Researcher: The target is an Activator of Hsp90 ATPase homologue 1/2-like C-terminal domain-containing protein from Pseudonocardiaceae. Its site is a largely hydrophobic surface formed by helices, strands and loops. The binder is a nanobody, numbered sequentially along its chain.

Target: MVDTSRKLQASKVIGAPADKIFELLSDPKRHADLDDAGMLRGPEGDAPPIGGIGQVFTMNMHQDALGDYRMVNTVTAYQPASRIGWAPAMDPTCDLASKLGDMDASGHTFTYDLAEEDGGTRVTQTYEWMSVHDEEFLKLFPVVSEKDLNATLDKIESAVS

Starting nanobody: QVQLQESGGGLVQPGGSLRLSCAASGFTVGDSTMSWVRQAPGEGREWVSVIQPESGDTYYVDSVKGRFTIARDNVKNTLYLLMDSLKSDDTAVYYCAKLVGSAMGGFGFYWGQGTQVTVSS

Structure prediction before any mutation:
């Protein structure tokens, strides 16, 4: 049985060219501007633009209950001007055992598909957790709602306007 | 602003019962993944129970299955943990947690100050 309950999507037509939206999404230095939840604190290190599948970019994070931590993001989709996505995984060197135990917080993805249409570009964000294997982490999903996905699309629109 | 305030803890003998409450404000409990998390002295936090948004599907750690029930009241905007057949191993501070995630990656929680449950033999 295909388990469609492990996927959420949101879509919006944004009045900007696809290559401009793609440039924004491919720049980890700009990701904090797109974060409606207010957790991202900027990439670690030089953080070159995303250029292909398998590239890793580490994002400094803050959330009041967890404190400072890092997400190690591996690019899982990359097609210039049309598709980009990554799989976040919590950096295991962050000392969060007192708050999360031995939870392996990995296996979920965010993917953006860009399709030019009349009036702009249709941006579809897909949030999937079909590859989450840690049983305790899996039971927390969905941690991001469709409303949260739409709020991020609104941030993307503001950033390219 | 998200706020969570737990109550209903106390001292109880083994085999007893307690109902924990979590008053929520700044969001609707039915729209978020909610959890009860406990922490015993000298130990990490344990995710005792989860209730999913909308569907209300529930999950429990094995050590509490059949004894604890998570429930929510969307009218009072309150999360509950009904605890029966309490054991000394259930002694812990219990926290109500709202899960929050970033659609750019990452996650976290809001949780309150906690309420102490002590099961004394």
């Amino acid at each position: 049985m295909v388990d469609t309950s492990r996927k959420l999507q949101a879509s919006k037509v944004i009045g900007a060219p696809a290559d401009k939206i793609f440039e924004l999404l491919s720049d980890p230095k700009r990701h904090a501007d797109l974060d409606d939840a207010g957790m991202l604190r900027g990439p670690e290190g030089d953080a070159p633009p995303i250029g292909g599948i398998g590239q890793v970019f580490t994002m400094n994070m803050h959330q009041d209950a967890l404190g400072d931590y890092r997400m190690v993001n591996t690019v899982t989709a990359y097609q210039p001007a049309s598709r980009i996505g990554w799989a976040p995984a919590m950096d295991p060197t962050c000392d969060l055992a007192s708050k999360l135990g031995d939870m392996d917080a990995s296996g979920h993805t965010f993917t953006y598909d860009l399709a030019e249409e009349d009036g702009g570009t249709r941006v579809t964000q897909t949030y999937e957790w079909m590859s989450v294997h840690d049983e305790e982490f899996l039971k927390l999903f969905p941690v991001v709602s469709e409303k949260d996905l739409n709020a991020t699309l609104d941030k993307i629109e503001s950033a390219v306007s | 602003q998200v706020q969570l305030q737990e109550s209903g803890g106390g001292l109880v003998q083994p085999g007893g019962s307690l109902r924990l409450s979590c008053a929520a404000s700044g969001f609707t409990v039915g729209d978020s993944t909610m959890s009860w998390v406990r922490q015993a002295p000298g130990e990490g936090r344990e995710w005792v129970s989860v209730i999913q948004p909308e569907s209300g599907d529930t999950y429990y750690v094995d050590s509490v299955k059949g004894r604890f029930t998570i429930a929510r009241d969307n009218v009072k905007n309150t999360l509950y943990l009904l605890m029966d057949s309490l054991k000394s191993d259930d002694t812990a501070v219990y926290y109500c947690a709202k899960l929050v995630g970033s659609a750019m990656g990452g996650f976290g929680f809001y949780w309150g100050q906690g309420t102490q449950v002590t099961v004394s033999s």

Modeller: Every structure and every effect on binding here is a computed prediction rather than a measurement. Each step is compared with the baseline, the best design so far.

Researcher: The first step changes valine 50 to alanine in CDR2 and glycine 105 to alanine in CDR3. The valine grazes target Lys139 and Leu140, and the glycine brushes target Met61, Pro88 and Phe110. What happens?

Modeller: Predicted binding is weaker, so both are dropped. Binder Ala105 meets target Leu40, but binder Ala103 loses its backbone hydrogen bond to target Gln125. The added methyl may displace the loop, though either mutation could be responsible.

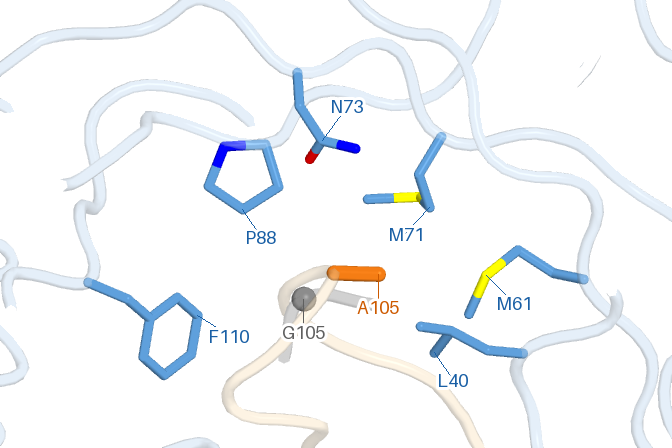
Glycine 105 to alanine, with the old residue gray, the new orange, and target residues including Leu40, Met61 and Phe110 blue. Dashes in these pictures mark polar contacts in a single prediction; the text goes by what most predictions agree on, which may be fewer bonds.

Researcher: What about tyrosine 59 to histidine in CDR2, with phenylalanine 109 to leucine in CDR3? The tyrosine rests on target Lys139, the phenylalanine on target Ala65, Leu66 and Leu100.

Modeller: Predicted binding is about the same, and the baseline stays. Histidine still touches target Lys139, while leucine keeps target Ala65 and the backbone hydrogen bond to target Gln63, which may be enough.

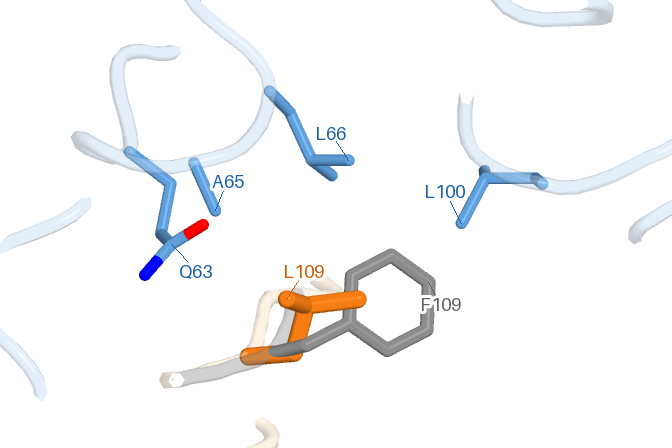
Phenylalanine 109 to leucine, with target Gln63, Ala65, Leu66 and Leu100.

Researcher: And threonine 33 to tryptophan in CDR1, with leucine 99 to phenylalanine in CDR3? Both touch target Leu140, and the threonine hydrogen-bonds to the target backbone at Leu140 and Pro142.

Modeller: The pair is computed to be unfavorable and is discarded. The rings reach target Phe141 and Val143, but the bond to Leu140 disappears, and binder Trp47, Gln52 and Pro53 lose contacts. Added bulk probably pushes these neighbors away.

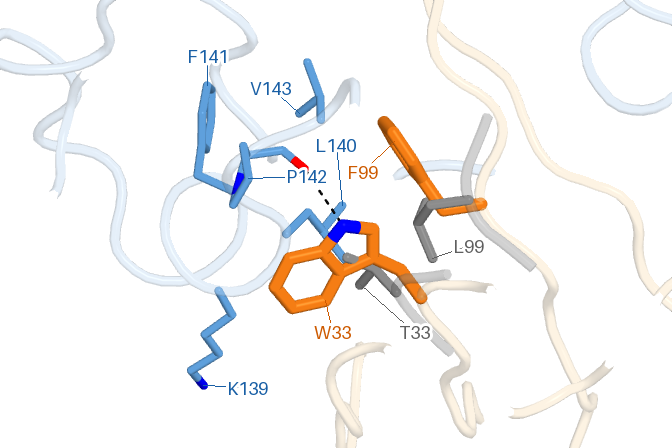
Threonine 33 to tryptophan and leucine 99 to phenylalanine, with target Lys139 through Val143.

Researcher: How does phenylalanine 109 to tyrosine fare? That ring lies against target Ala65, Leu66 and Leu100.

Modeller: Predicted binding is stronger, and this becomes the baseline. Tyrosine preserves the packing and adds a hydrogen bond to the backbone of target Lys99, while binder framework Arg45 gains one to the backbone of target Ala65. The hydroxyl plausibly helps organize this region.

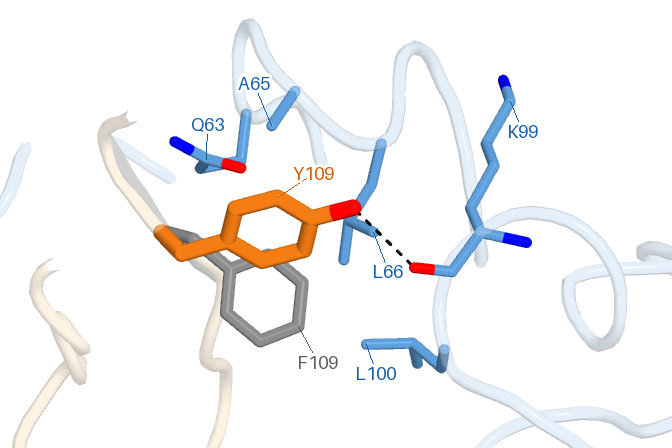
Phenylalanine 109 to tyrosine, with target Ala65, Leu66, Lys99 and Leu100.

Researcher: Next come valine 100 to tyrosine and methionine 104 to leucine, both in CDR3. The valine touches target Met39; the methionine sits among target His31, Leu34, Asp35, Leu40 and Trp86.

Modeller: Together they are computed to be favorable, and both carry forward. Tyrosine spans target Ala37, Met39 and Gln63. Leucine occupies the same pocket as methionine, and its backbone hydrogen-bonds to target Trp86. Wider coverage, a better-seated loop or both could explain the gain.

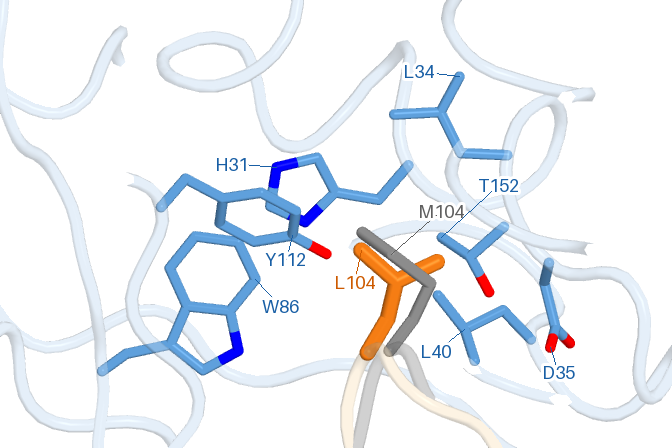
Methionine 104 to leucine, with target His31, Leu34, Asp35, Leu40 and Trp86.

Researcher: What does tyrosine 109 to phenylalanine do here? The tyrosine currently leans on target Ala65 and Leu66.

Modeller: It makes predicted binding weaker, so tyrosine stays. Phenylalanine trades target Ala65 for Leu100, and binder Arg45 loses its bond to target Ala65. This suggests the hydroxyl matters partly through the neighboring framework.

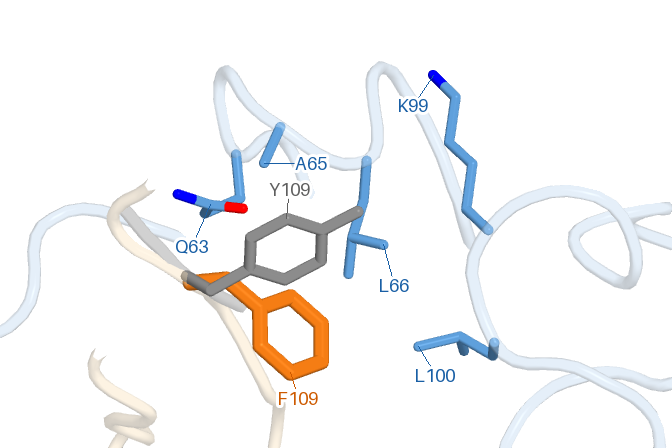
Tyrosine 109 to phenylalanine, with target Ala65, Leu66, Lys99 and Leu100.

Researcher: Consider alanine 103 to proline and glycine 106 to arginine in CDR3. The alanine touches target Thr152 and bonds through its backbone to target Gln125. The glycine skims target Met39, Met61, Tyr69 and Met71.

Modeller: Predicted binding is far weaker, and neither is kept. The nanobody cannot be placed reliably, so there are no new contacts to interpret. Proline lacks a backbone hydrogen to donate, and arginine brings bulk and charge into hydrophobic surroundings; either might disrupt the loop.

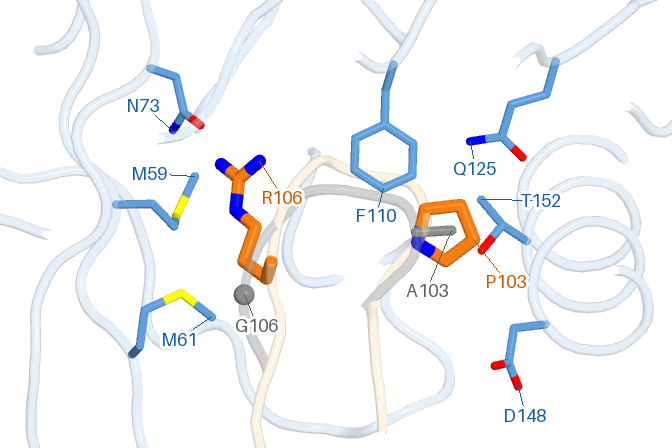
Alanine 103 to proline and glycine 106 to arginine, with target Met61, Gln125 and Thr152.

Researcher: What about proline 53 to alanine, where CDR2 touches target Pro142?

Modeller: The mutation is computed to be roughly neutral and is not adopted. Alanine makes no consistent contact, so the proline's packing probably contributes little.

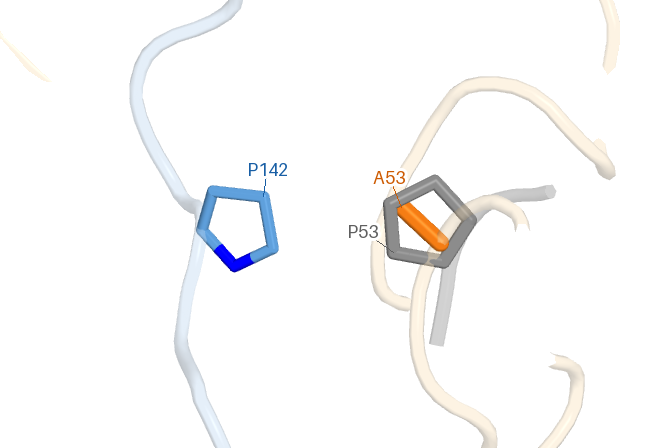
Proline 53 to alanine, with target Pro142.

Researcher: Now take phenylalanine 107 to tyrosine with tyrosine 109 to phenylalanine, in CDR3. The former nestles among target Met90, Leu100, Ala105 and Phe137, the latter against target Ala65 and Leu66.

Modeller: This step is computed to be strongly unfavorable, leaving the baseline unchanged. Binder Tyr107 hydrogen-bonds to target His108 but leaves target Leu100, while binder Arg45 loses target Ala65, Ser98 and Lys99. The drop exceeds that from changing position 109 alone, suggesting a hydroxyl at 107 suits its greasy pocket poorly.

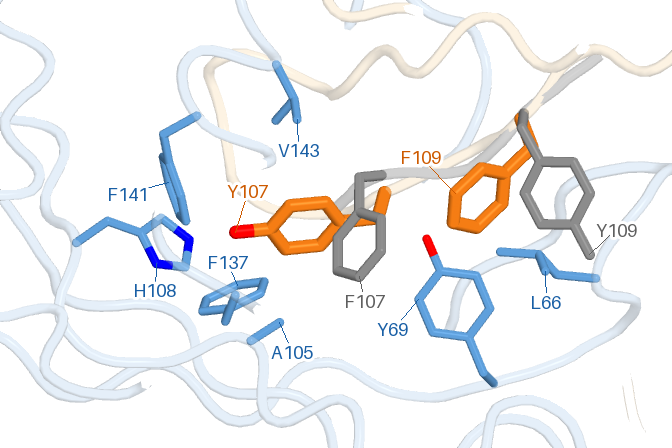
Phenylalanine 107 to tyrosine and tyrosine 109 to phenylalanine, with target Leu66, Tyr69, His108 and Phe137.

Researcher: And proline 53 to alanine together with tyrosine 59 to proline? These CDR2 residues touch target Pro142 and Lys139, respectively.

Modeller: Predicted binding is stronger, and both join the baseline. Each keeps its partner. Binder Trp47 gains packing against target Leu140 and switches its hydrogen bond from the target's Lys99 backbone to that of Leu100. Binder Glu54 reaches target Leu8, although binder Thr33 releases target Leu140. Since the alanine alone is neutral, proline 59 may reposition this region, by itself or with the alanine's help.

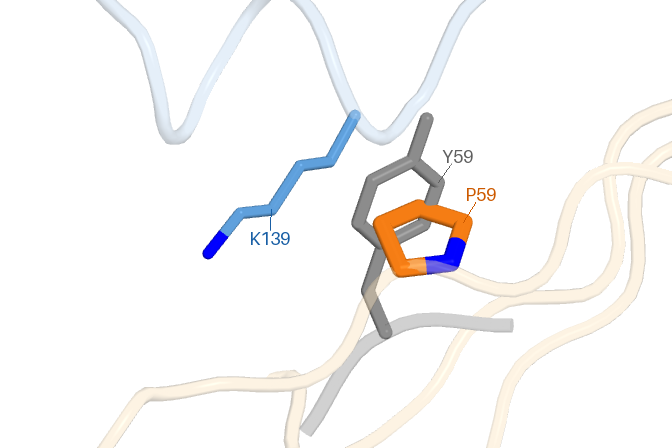
Tyrosine 59 to proline, with target Lys139.

Researcher: What follows from tyrosine 100 to phenylalanine and serine 102 to tryptophan in CDR3? The tyrosine covers target Ala37 and Met39 and now hydrogen-bonds to target Gln63; the serine bonds to target Asp35.

Modeller: Much weaker predicted binding, so both are rejected. No trustworthy bound arrangement emerges. Both hydroxyls are gone and tryptophan may be too large, but these effects cannot be separated.

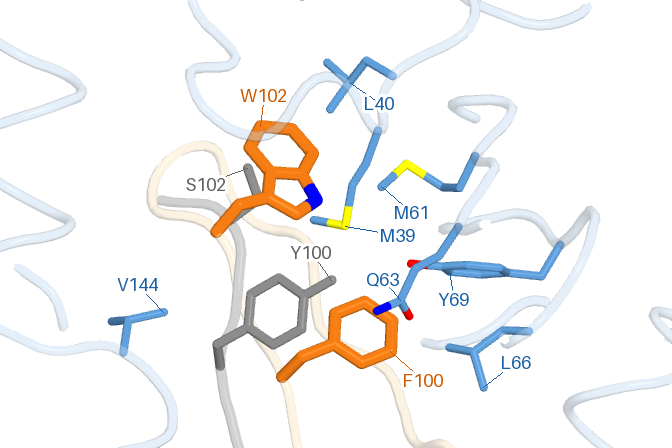
Serine 102 to tryptophan and tyrosine 100 to phenylalanine, with target Met39, Leu40 and Gln63.

Researcher: How about phenylalanine 107 to tyrosine with tyrosine 109 to glutamine? The phenylalanine now contacts target Met90, Leu100, Phe137, Leu140 and Val143. The tyrosine touches target Ala65 and Leu66 and bonds to the backbone of target Lys99.

Modeller: The combination is computed to be highly unfavorable and is set aside. Binder Tyr107 again bonds to target His108, losing target Leu100 and Leu140. Glutamine gives up target Ala65 and Lys99, and binder Arg45 loses its hold too. The new hydrogen bond apparently cannot repay those losses.

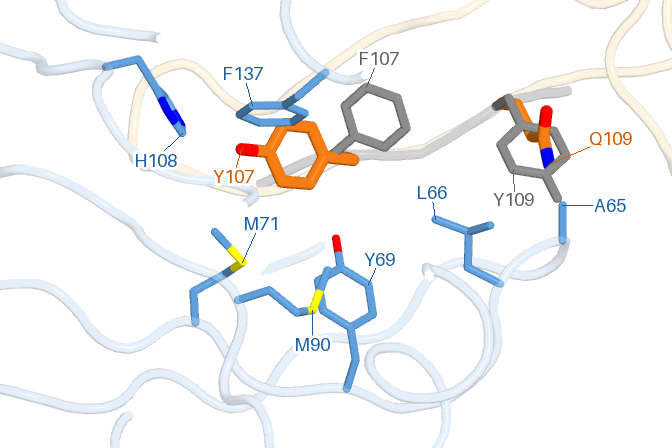
Phenylalanine 107 to tyrosine and tyrosine 109 to glutamine, with target Ala65, Leu66, Met90 and His108.

Researcher: Then serine 102 to threonine and glycine 105 to leucine? The serine bonds to target Asp35, and the glycine lightly contacts target Leu40, Met61, Met71, Pro88 and Phe110.

Modeller: Predicted binding is far weaker; the baseline holds. Threonine retains the bond and leucine reaches target Met59, Asn73 and Trp86, among others, yet binder Arg45 and Trp47 lose hydrogen bonds. Extra bulk in the loop may shift the framework, though neither mutation is isolated.

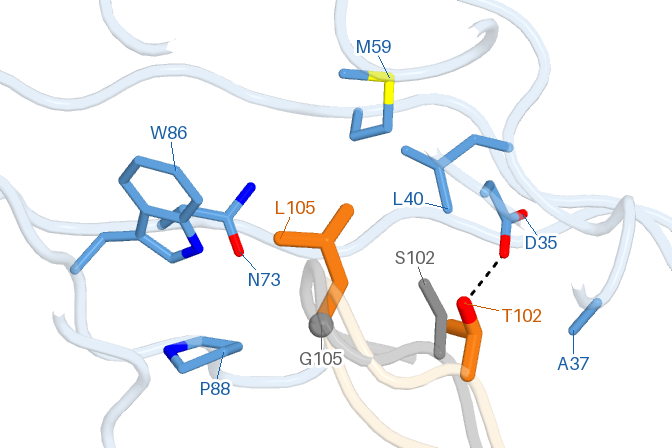
Glycine 105 to leucine and serine 102 to threonine, with target Asp35, Leu40, Met59 and Trp86.

Researcher: What does tyrosine 109 to phenylalanine do on this baseline, where the tyrosine touches target Ala65 and Leu66 and bonds to target Lys99?

Modeller: It is computed to be unfavorable, so tyrosine remains. The ring's packing survives, but the bond to target Lys99 goes, as do binder Arg45's contacts. That again points to the hydroxyl.

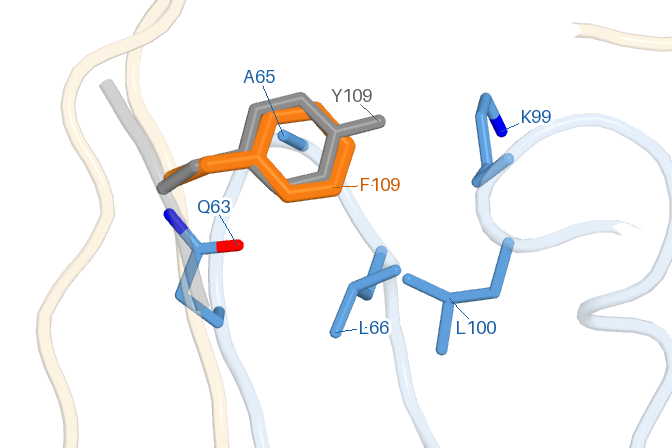
Tyrosine 109 to phenylalanine, with target Gln63, Ala65, Leu66 and Lys99.

Researcher: And tyrosine 100 to threonine? The tyrosine lies across target Ala37, Met39 and Gln63, hydrogen-bonding to the glutamine.

Modeller: Predicted binding is essentially unchanged, and the baseline stays. Threonine touches only target Met39, so the ring seems dispensable. This hints that leucine 104 matters more in their earlier joint gain, without proving it.

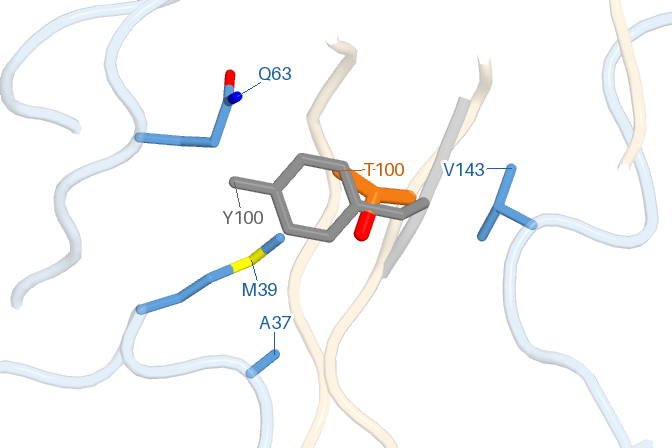
Tyrosine 100 to threonine, with target Ala37, Met39, Gln63 and Val143.

Researcher: Which design is best overall?

Modeller: The one combining proline 53 to alanine, tyrosine 59 to proline, valine 100 to tyrosine, methionine 104 to leucine and phenylalanine 109 to tyrosine. Its predicted binding is far stronger than the starting design's, with a confidently modelled interface.

Final nanobody: QVQLQESGGGLVQPGGSLRLSCAASGFTVGDSTMSWVRQAPGEGREWVSVIQAESGDTPYVDSVKGRFTIARDNVKNTLYLLMDSLKSDDTAVYYCAKLYGSALGGFGYYWGQGTQVTVSS

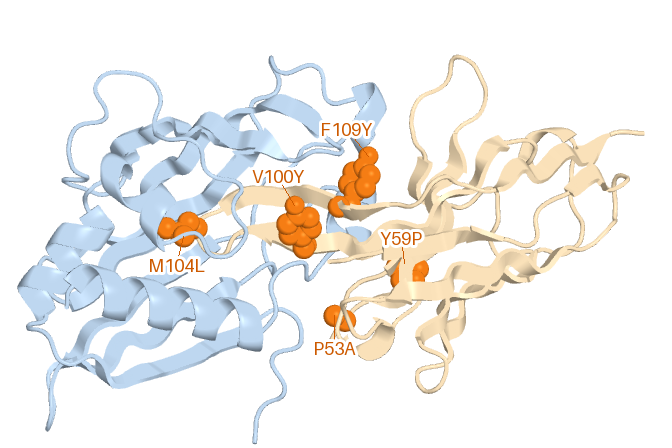
The final complex, with the target pale blue, the binder pale orange and side chains that differ from the start as orange spheres.

Researcher: What does this target want from a binder?

Modeller: The predictions favor a CDR3 with hydrophobic anchors: leucine at 104 beside target Leu34, Leu40 and Trp86, and phenylalanine at 107 against target Met90, Leu100 and Phe137. Position 109 prefers tyrosine, whose hydroxyl is the best-isolated benefit. Small residues complete the loop: serine at 102 bonding to target Asp35, alanine at 103, and glycines at 105 and 106. Position 100 accepts tyrosine or threonine.

Elsewhere, they favor alanine 53 paired with proline 59, and binder Arg45 and Trp47 bonded to the target backbone. They argue against enlarging binder positions 33, 99, 102, 105 or 106, proline at 103 and a hydroxyl at 107, although those warnings all come from paired mutations. Extra local packing tends not to help when it costs the framework its contacts.